# Nanobody variants against a Methanocella MarR family regulator

The target was a putative MarR family transcriptional regulator from Methanocella.

Target sequence: MAKFILVMVFLIEQRWSYYIGKDLEEDGITTKQWLMALVIANGFKHAPSIQEVADAMSTTHQNVKQIASGMERQGLMRLERDEKNKRIIRLRVTEHCFRLFKSREEGDVRAVLSMFENISDDELRALFNVIAKMEHRADELYEGAKAMRKAKEC

Starting nanobody, numbered sequentially along the chain: QVQLQESGGGLVQPGGSLRLSCAASGFNFRVYIMNWVRQAPGEGREWVSSILVGAGVTYYADSVKGRFTIARDNVKNTLYLLMDSLKSDDTAVYYCARSFYQSIYSQNGFSSWGQGTQVTVSS

A model of the two together, with the target as the first chain:
Amino acid sequence: MAKFILVMVFLIEQRWSYYIGKDLEEDGITTKQWLMALVIANGFKHAPSIQEVADAMSTTHQNVKQIASGMERQGLMRLERDEKNKRIIRLRVTEHCFRLFKSREEGDVRAVLSMFENISDDELRALFNVIAKMEHRADELYEGAKAMRKAKEC
Amino acid sequence: QVQLQESGGGLVQPGGSLRLSCAASGFNFRVYIMNWVRQAPGEGREWVSSILVGAGVTYYADSVKGRFTIARDNVKNTLYLLMDSLKSDDTAVYYCARSFYQSIYSQNGFSSWGQGTQVTVSS
């Protein structure tokens, strides 16, 4: 059972990413930009640093800076130096980005409805609880593997 | 056409209880995050509670945690706020709001609002 679920999760991710990515292209944004905006808007009480976003998305500081800089050129993100430590760059989703999300809302709602068609509220509740446990464990495994890799490189 | 209509407000004594309802129409209620926000006289809007899509996961402001219960009925397209142990500080206009791009810490993601229902907690 567990290994079939693992394979299905990878396949679902690939298929959903293709579906979502085609729709996002119409507004000139990438799935990575869209995801980063959502992580920043929903995952932090205050404007996060580049490193805080990199940790949250399991990616590098350089990758976050590259994506955020692209978003800034489109007016979707603001990169601002921290008041207390000028070496730190803070990331803030712009009002323009929120307007883009609002303009996409009806289409995104239809996409979500399509993805979860024929799934009951009880099934969604059970699925959410299981996925939350899996995500927590995946984070532990990821951090452990990253720590072991750094130890070998030193 | 998106419509959100709150009801169930009124005058209640301290320690009393009220149940607010928000009737929703004109959109696919079950795929939206639903939120309660309140505004006391002369103050800004304060987020009260949120309930996530389908999973029943709920969040509460510290000021109401343990006293208020948010619930939704996706068959009736109705959002509820069960308020117990009411205090004078709970006196406000209560709004329901929907969001798709949820920002638990910011109301910038809320896309539609009701007209509000008055709750007054007074002796």

All structures and binding effects described here, however plausible, were computed and not measured.

Trial 1. Y101S/F110D/S111R weakened the modelled interaction relative to the starting design, which remained the parent. In the binder's CDR3, Y101 had rested against target W34, L38 and F101 and hydrogen-bonded to target D108. Binder S111 had bonded to target E105, while F110 only grazed target K102. The variant could not be placed reliably, so losing the tyrosine ring was just one possible cause.

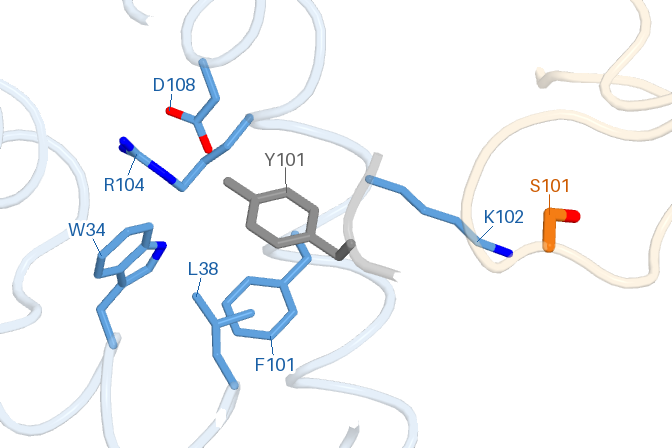
Y101S laid onto the parent's pose near target W34, L38, F101 and D108, with the old side chain gray, the new one orange and target residues blue. Each close-up shows one of several predicted models, with close polar atoms joined by dashes; the description keeps to bonds found in a majority of the models.

Trial 2. With V53G/G109F, the modelled interface improved greatly, and this variant became the parent. The CDR3 glycine had made no stable contact, whereas the new phenylalanine lay against target L38, A41, F98 and F101. Binder Y105 also gained target G43 and F44, although binder N28 lost its packing against target L113. Position 53 in CDR2 had no lasting contact in either form, so covering the hydrophobic patch seemed the likelier source of the gain.

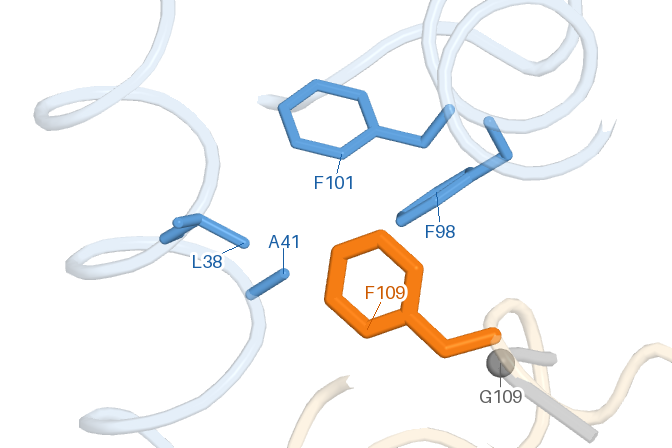
G109F beside target L38, A41, F98 and F101.

Trial 3. R30Q/Y101V/S111D was computed to be highly unfavorable and gave no dependable pose. It removed the CDR1 charge that had paired with target D121, along with the tyrosine that had bonded to target D108. It also put an acid where binder S111 had bonded to target E105, which may have added repulsion.

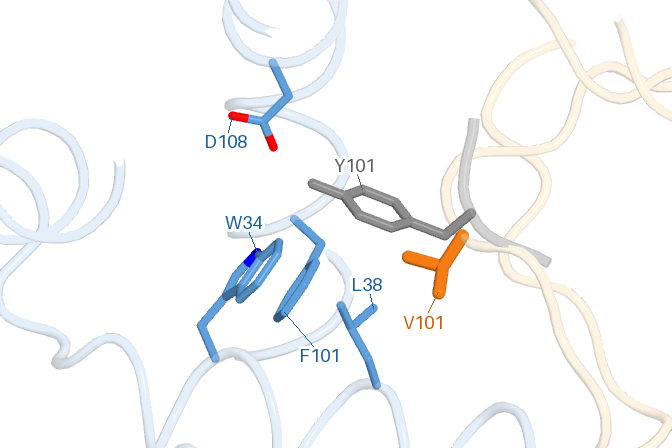
Y101V laid onto the parent's pose, with target W34, L38, F101 and D108.

Trial 4. Y32I/S99A/Y105R made the modelled interaction much weaker. In the parent, Y32 of CDR1 had leaned on target E105 and V109, and Y105 of CDR3 had covered target G43, F44 and K45. Binder S99 had hardly reached the target, which made the two lost rings the main suspects, but no trustworthy pose was available to check this.

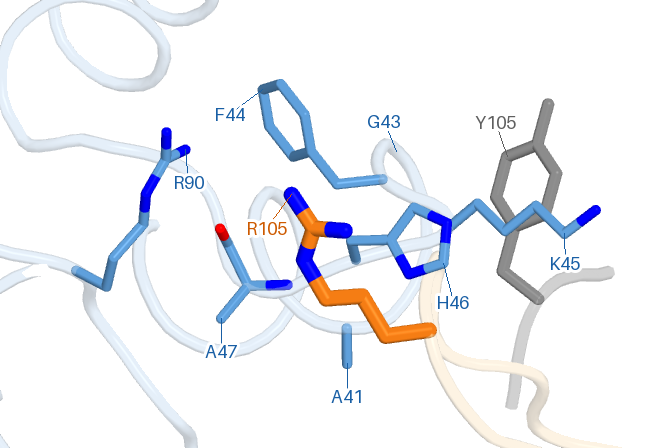
Y105R laid onto the parent's pose near target G43, F44 and K45.

Trial 5. G54V was expected to help binding and was carried forward. Where glycine had made no persistent contact, this CDR2 valine nestled against target D121 and L124 and formed a backbone hydrogen bond with target R125. Nearby, binder L52 gained contact with target F128. A small branched side chain apparently helped seat the loop on this helix.

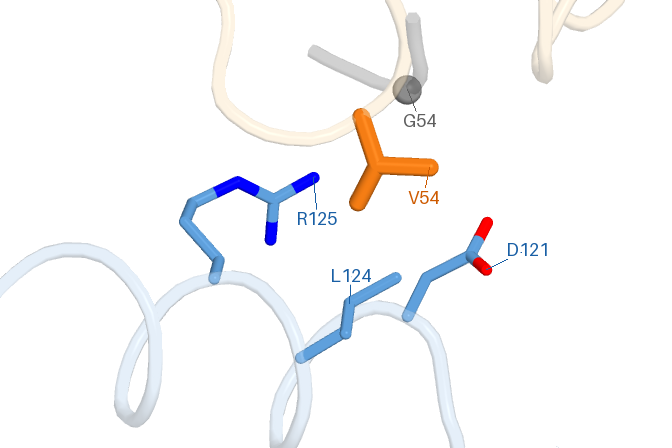
G54V with target D121, L124 and R125.

Trial 6. The modelled interface deteriorated with V54I/Y101L. Isoleucine preserved the contacts of binder V54. Leucine still touched target L38 and F101 but lost the tyrosine's hydrogen bonds to target D108 and the backbone of target F101, and binder Q102 slipped off target N42. The missing polar bonds offered the most direct explanation.

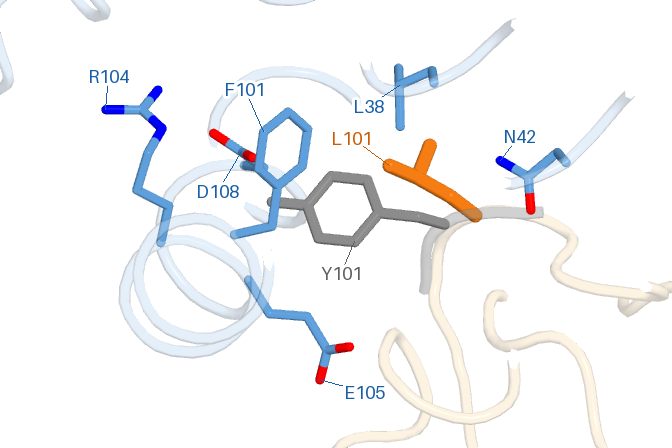
Y101L among target L38, N42, F101 and D108.

Trial 7. R30L/V31L/Y105I was expected to hurt binding badly. In CDR1, L31 gained firmer contact with target L113, but L30 could only lie against target D121, where arginine had formed a salt bridge. Binder I105 kept target F44 and K45 but lost G43, and binder V54 and Q102 also shed contacts. The lost charge pair and the smaller side chain at 105 may both have contributed.

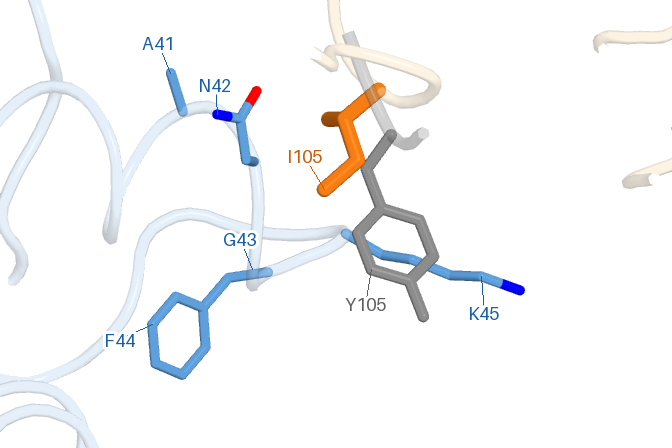
Y105I beside target G43, F44 and K45.

Trial 8. Y32K/Y101F caused the modelled interface to deteriorate sharply, leaving no credible pose. Both mutations removed hydrogen-bonding tyrosines: binder Y32 had bonded to target E105, and binder Y101 to target D108 and the target backbone. Lysine might in principle pair with a glutamate, but nothing here suggested that it compensated.

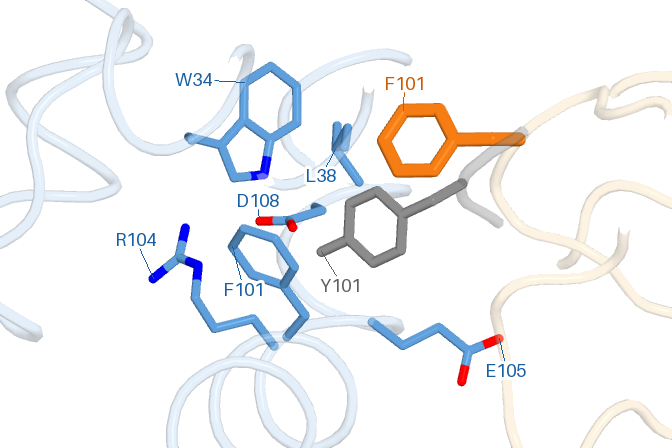
Y101F with target W34, L38, F101, E105 and D108.

Trial 9. F100M/Y101F/N108F gave a weaker modelled interaction. The pose shifted, and the binder's new F101 took over target E105, D108, V109 and V112, previously covered by binder F100. Binder M100 moved to target F98 and F101, while position 108 left target F98 for F44 and K45. The rearranged CDR3 lacked the tyrosine's bond to target D108, and its new contacts seemingly did not repay its losses.

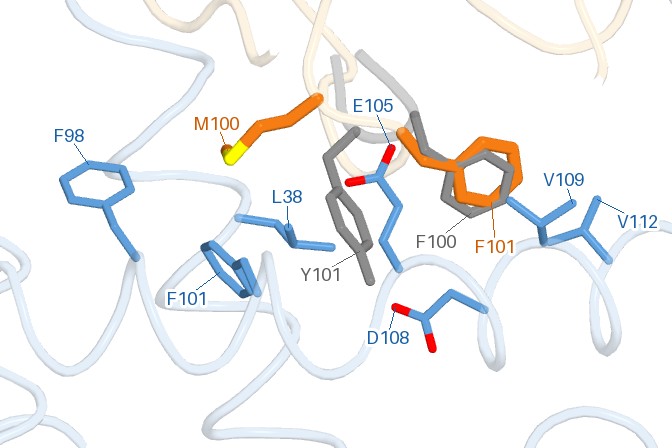
Y101F and F100M with target F98, F101, E105, D108, V109 and V112.

Trial 10. V54I alone left the modelled interaction essentially unchanged, and the parent kept valine. Both side chains met target D121 and L124, with the same backbone bond to target R125. This pointed to Y101L as the costly mutation in trial 6.

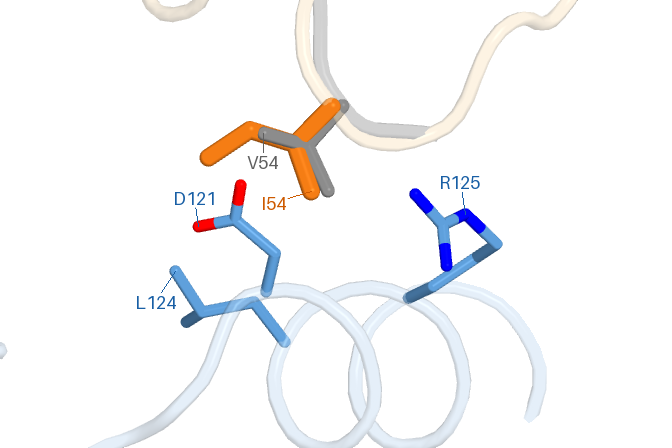
V54I beside target D121, L124 and R125.

Trial 11. Y101L/I104L/Y105F was computed to be strongly unfavorable. Leucine at binder position 101 again gave up the tyrosine's hydrogen bonds. Binder F105 no longer reached target G43, position 104 lost its faint contact with target N42, and binder F109 came away from target L38. The drop exceeded that of trial 6, suggesting an added cost from position 104, 105 or both.

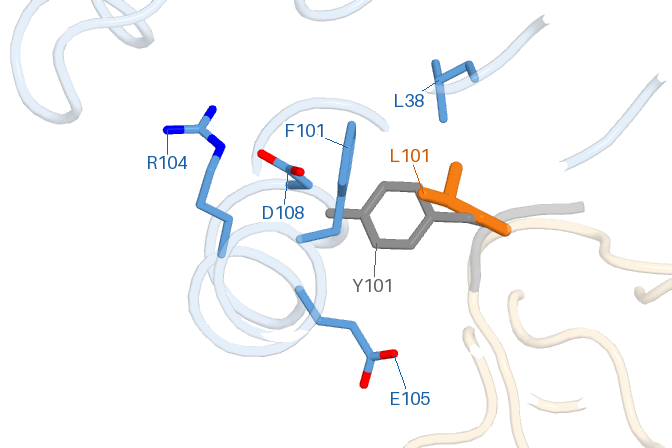
Y101L near target L38, F101 and D108.

Trial 12. Under N28D/V54G, the modelled interaction got weaker. Position 28 in CDR1 only brushed target L113 as either residue. Restoring glycine at 54 erased the contacts with target D121, L124 and R125, which probably outweighed a new contact between binder Y101 and target W34.

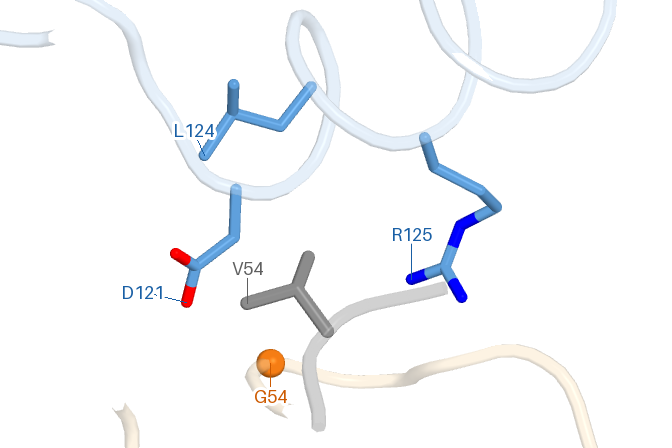
V54G with target D121, L124 and R125.

Trial 13. Y32M/R98Y/Y105D was expected to hurt binding severely, and its pose could not be established. Target E105 had received a hydrogen bond from binder Y32 and a salt bridge from binder R98, so it stood to lose both partners at once. Aspartate also replaced the ring that had covered target G43 to K45. These effects could not be separated.

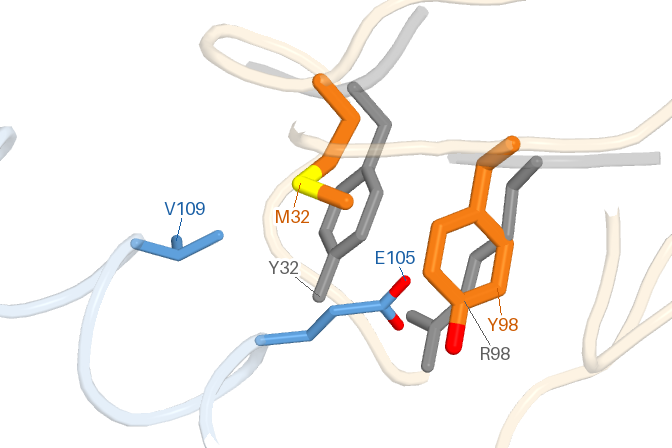
Y32M and R98Y beside target E105 and V109.

Trial 14. Y101M by itself was computed to be unfavorable. Methionine reached target W34 and L38 but gave up target F101 and D108, including the hydrogen bonds, and binder Q102 lost contact with target N42. Flexible hydrophobic bulk appeared insufficient for this partly polar site.

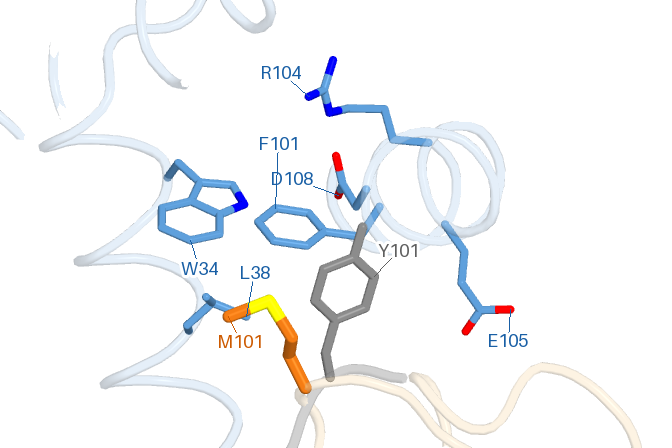
Y101M among target W34, L38, F101 and D108.

Trial 15. Y101F/N108R weakened the modelled interaction. The arginine in CDR3 kept contact with target F98 and added a salt bridge to target E95 and a backbone bond to target K102. Phenylalanine fitted against target W34, L38 and F101 but could not make the tyrosine's hydrogen bonds, and binder Q102 again left target N42. The hydroxyl may have mattered more than the added bonds, although neither mutation was tested alone.

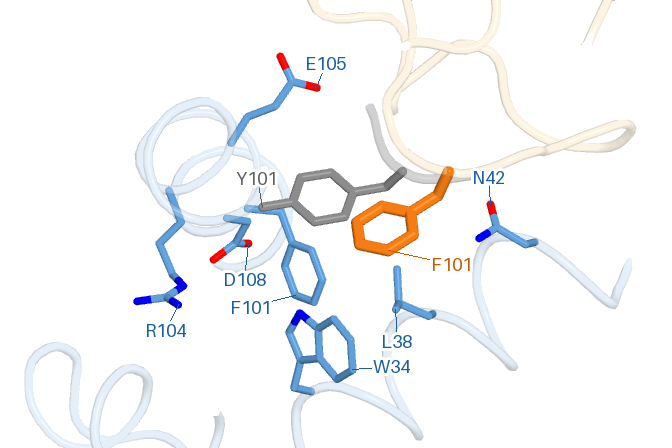
Y101F near target W34, L38, N42, F101 and D108.

Trial 16. The modelled interface improved with A55V/Q102P/F109L, which became the parent. Binder V55 stayed on target F128 and P102 on target N42. Binder L109 retained target F98 and F101 while releasing L38 and A41, and binder Y101 gained contact with target E105. These contacts did not clearly explain the gain; proline may have stiffened CDR3, or valine may have covered the target's ring more fully.

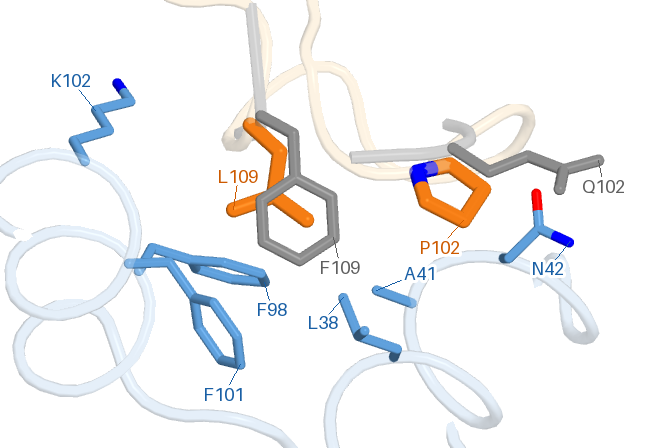
F109L and Q102P with target L38, A41, N42, F98 and F101.

Trial 17. Y101S on its own was expected to hurt binding and was not kept. Serine only skimmed target L38 and N42, whereas tyrosine had spanned target L38, F101, E105 and D108 and supplied hydrogen bonds. Target N42 gained a backbone bond with binder P102 but lost contact with binder Y105. Serine was presumably too short to put its hydroxyl where the tyrosine's had been.

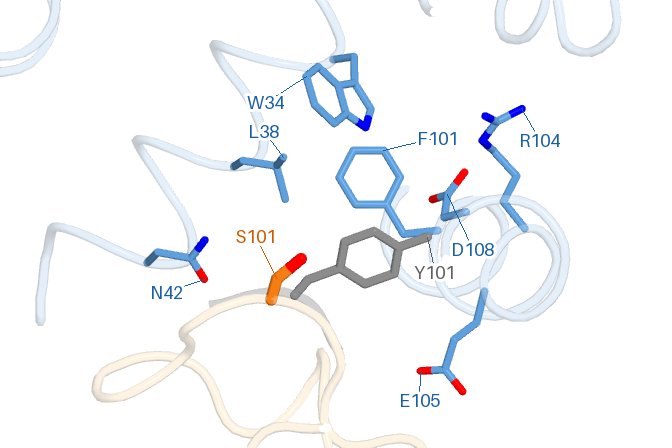
Y101S among target L38, N42, F101, E105 and D108.

The best design came from trial 16 and carried V53G/G54V/A55V/Q102P/G109L relative to the start. Its modelled interaction was far stronger than the starting design's, and its interface was predicted with moderate confidence.

Final sequence: QVQLQESGGGLVQPGGSLRLSCAASGFNFRVYIMNWVRQAPGEGREWVSSILGVVGVTYYADSVKGRFTIARDNVKNTLYLLMDSLKSDDTAVYYCARSFYPSIYSQNLFSSWGQGTQVTVSS

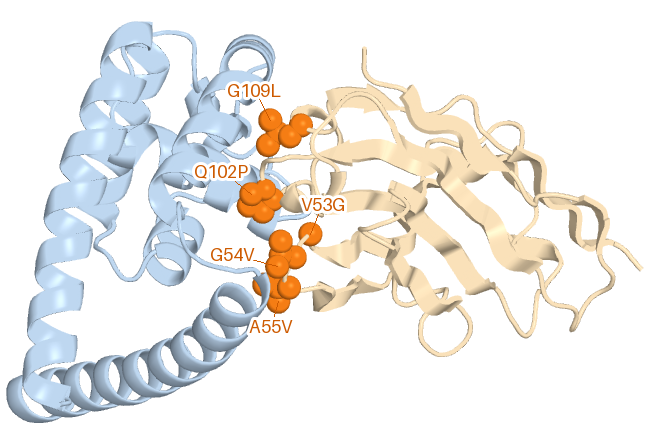
The whole final complex, with the target pale blue, the binder pale orange and side chains that differ from the start as orange spheres.

Overall, the predictions favored a CDR3 that combined hydrophobic packing with hydrogen bonds to the target's acids. Binder position 101 called for tyrosine, with its ring against target L38 and F101 and its hydroxyl available to target D108. Position 109 did well with leucine or phenylalanine over target F98 and F101, leucine in the company of binder V55 and P102. In CDR2, valine or isoleucine at 54 suited the helix at target D121 to R125.

The best models also kept binder F100 over target V109 and V112, binder Y105 across target G43 to K45, binder Y32, R98 and S111 around target E105, and binder R30 paired with target D121. Support for these was less direct, because they were mutated only in combinations. The predictions argued against replacing binder Y101, leaving glycine at 54 or probably 109, and depriving the target's acidic residues of their polar partners.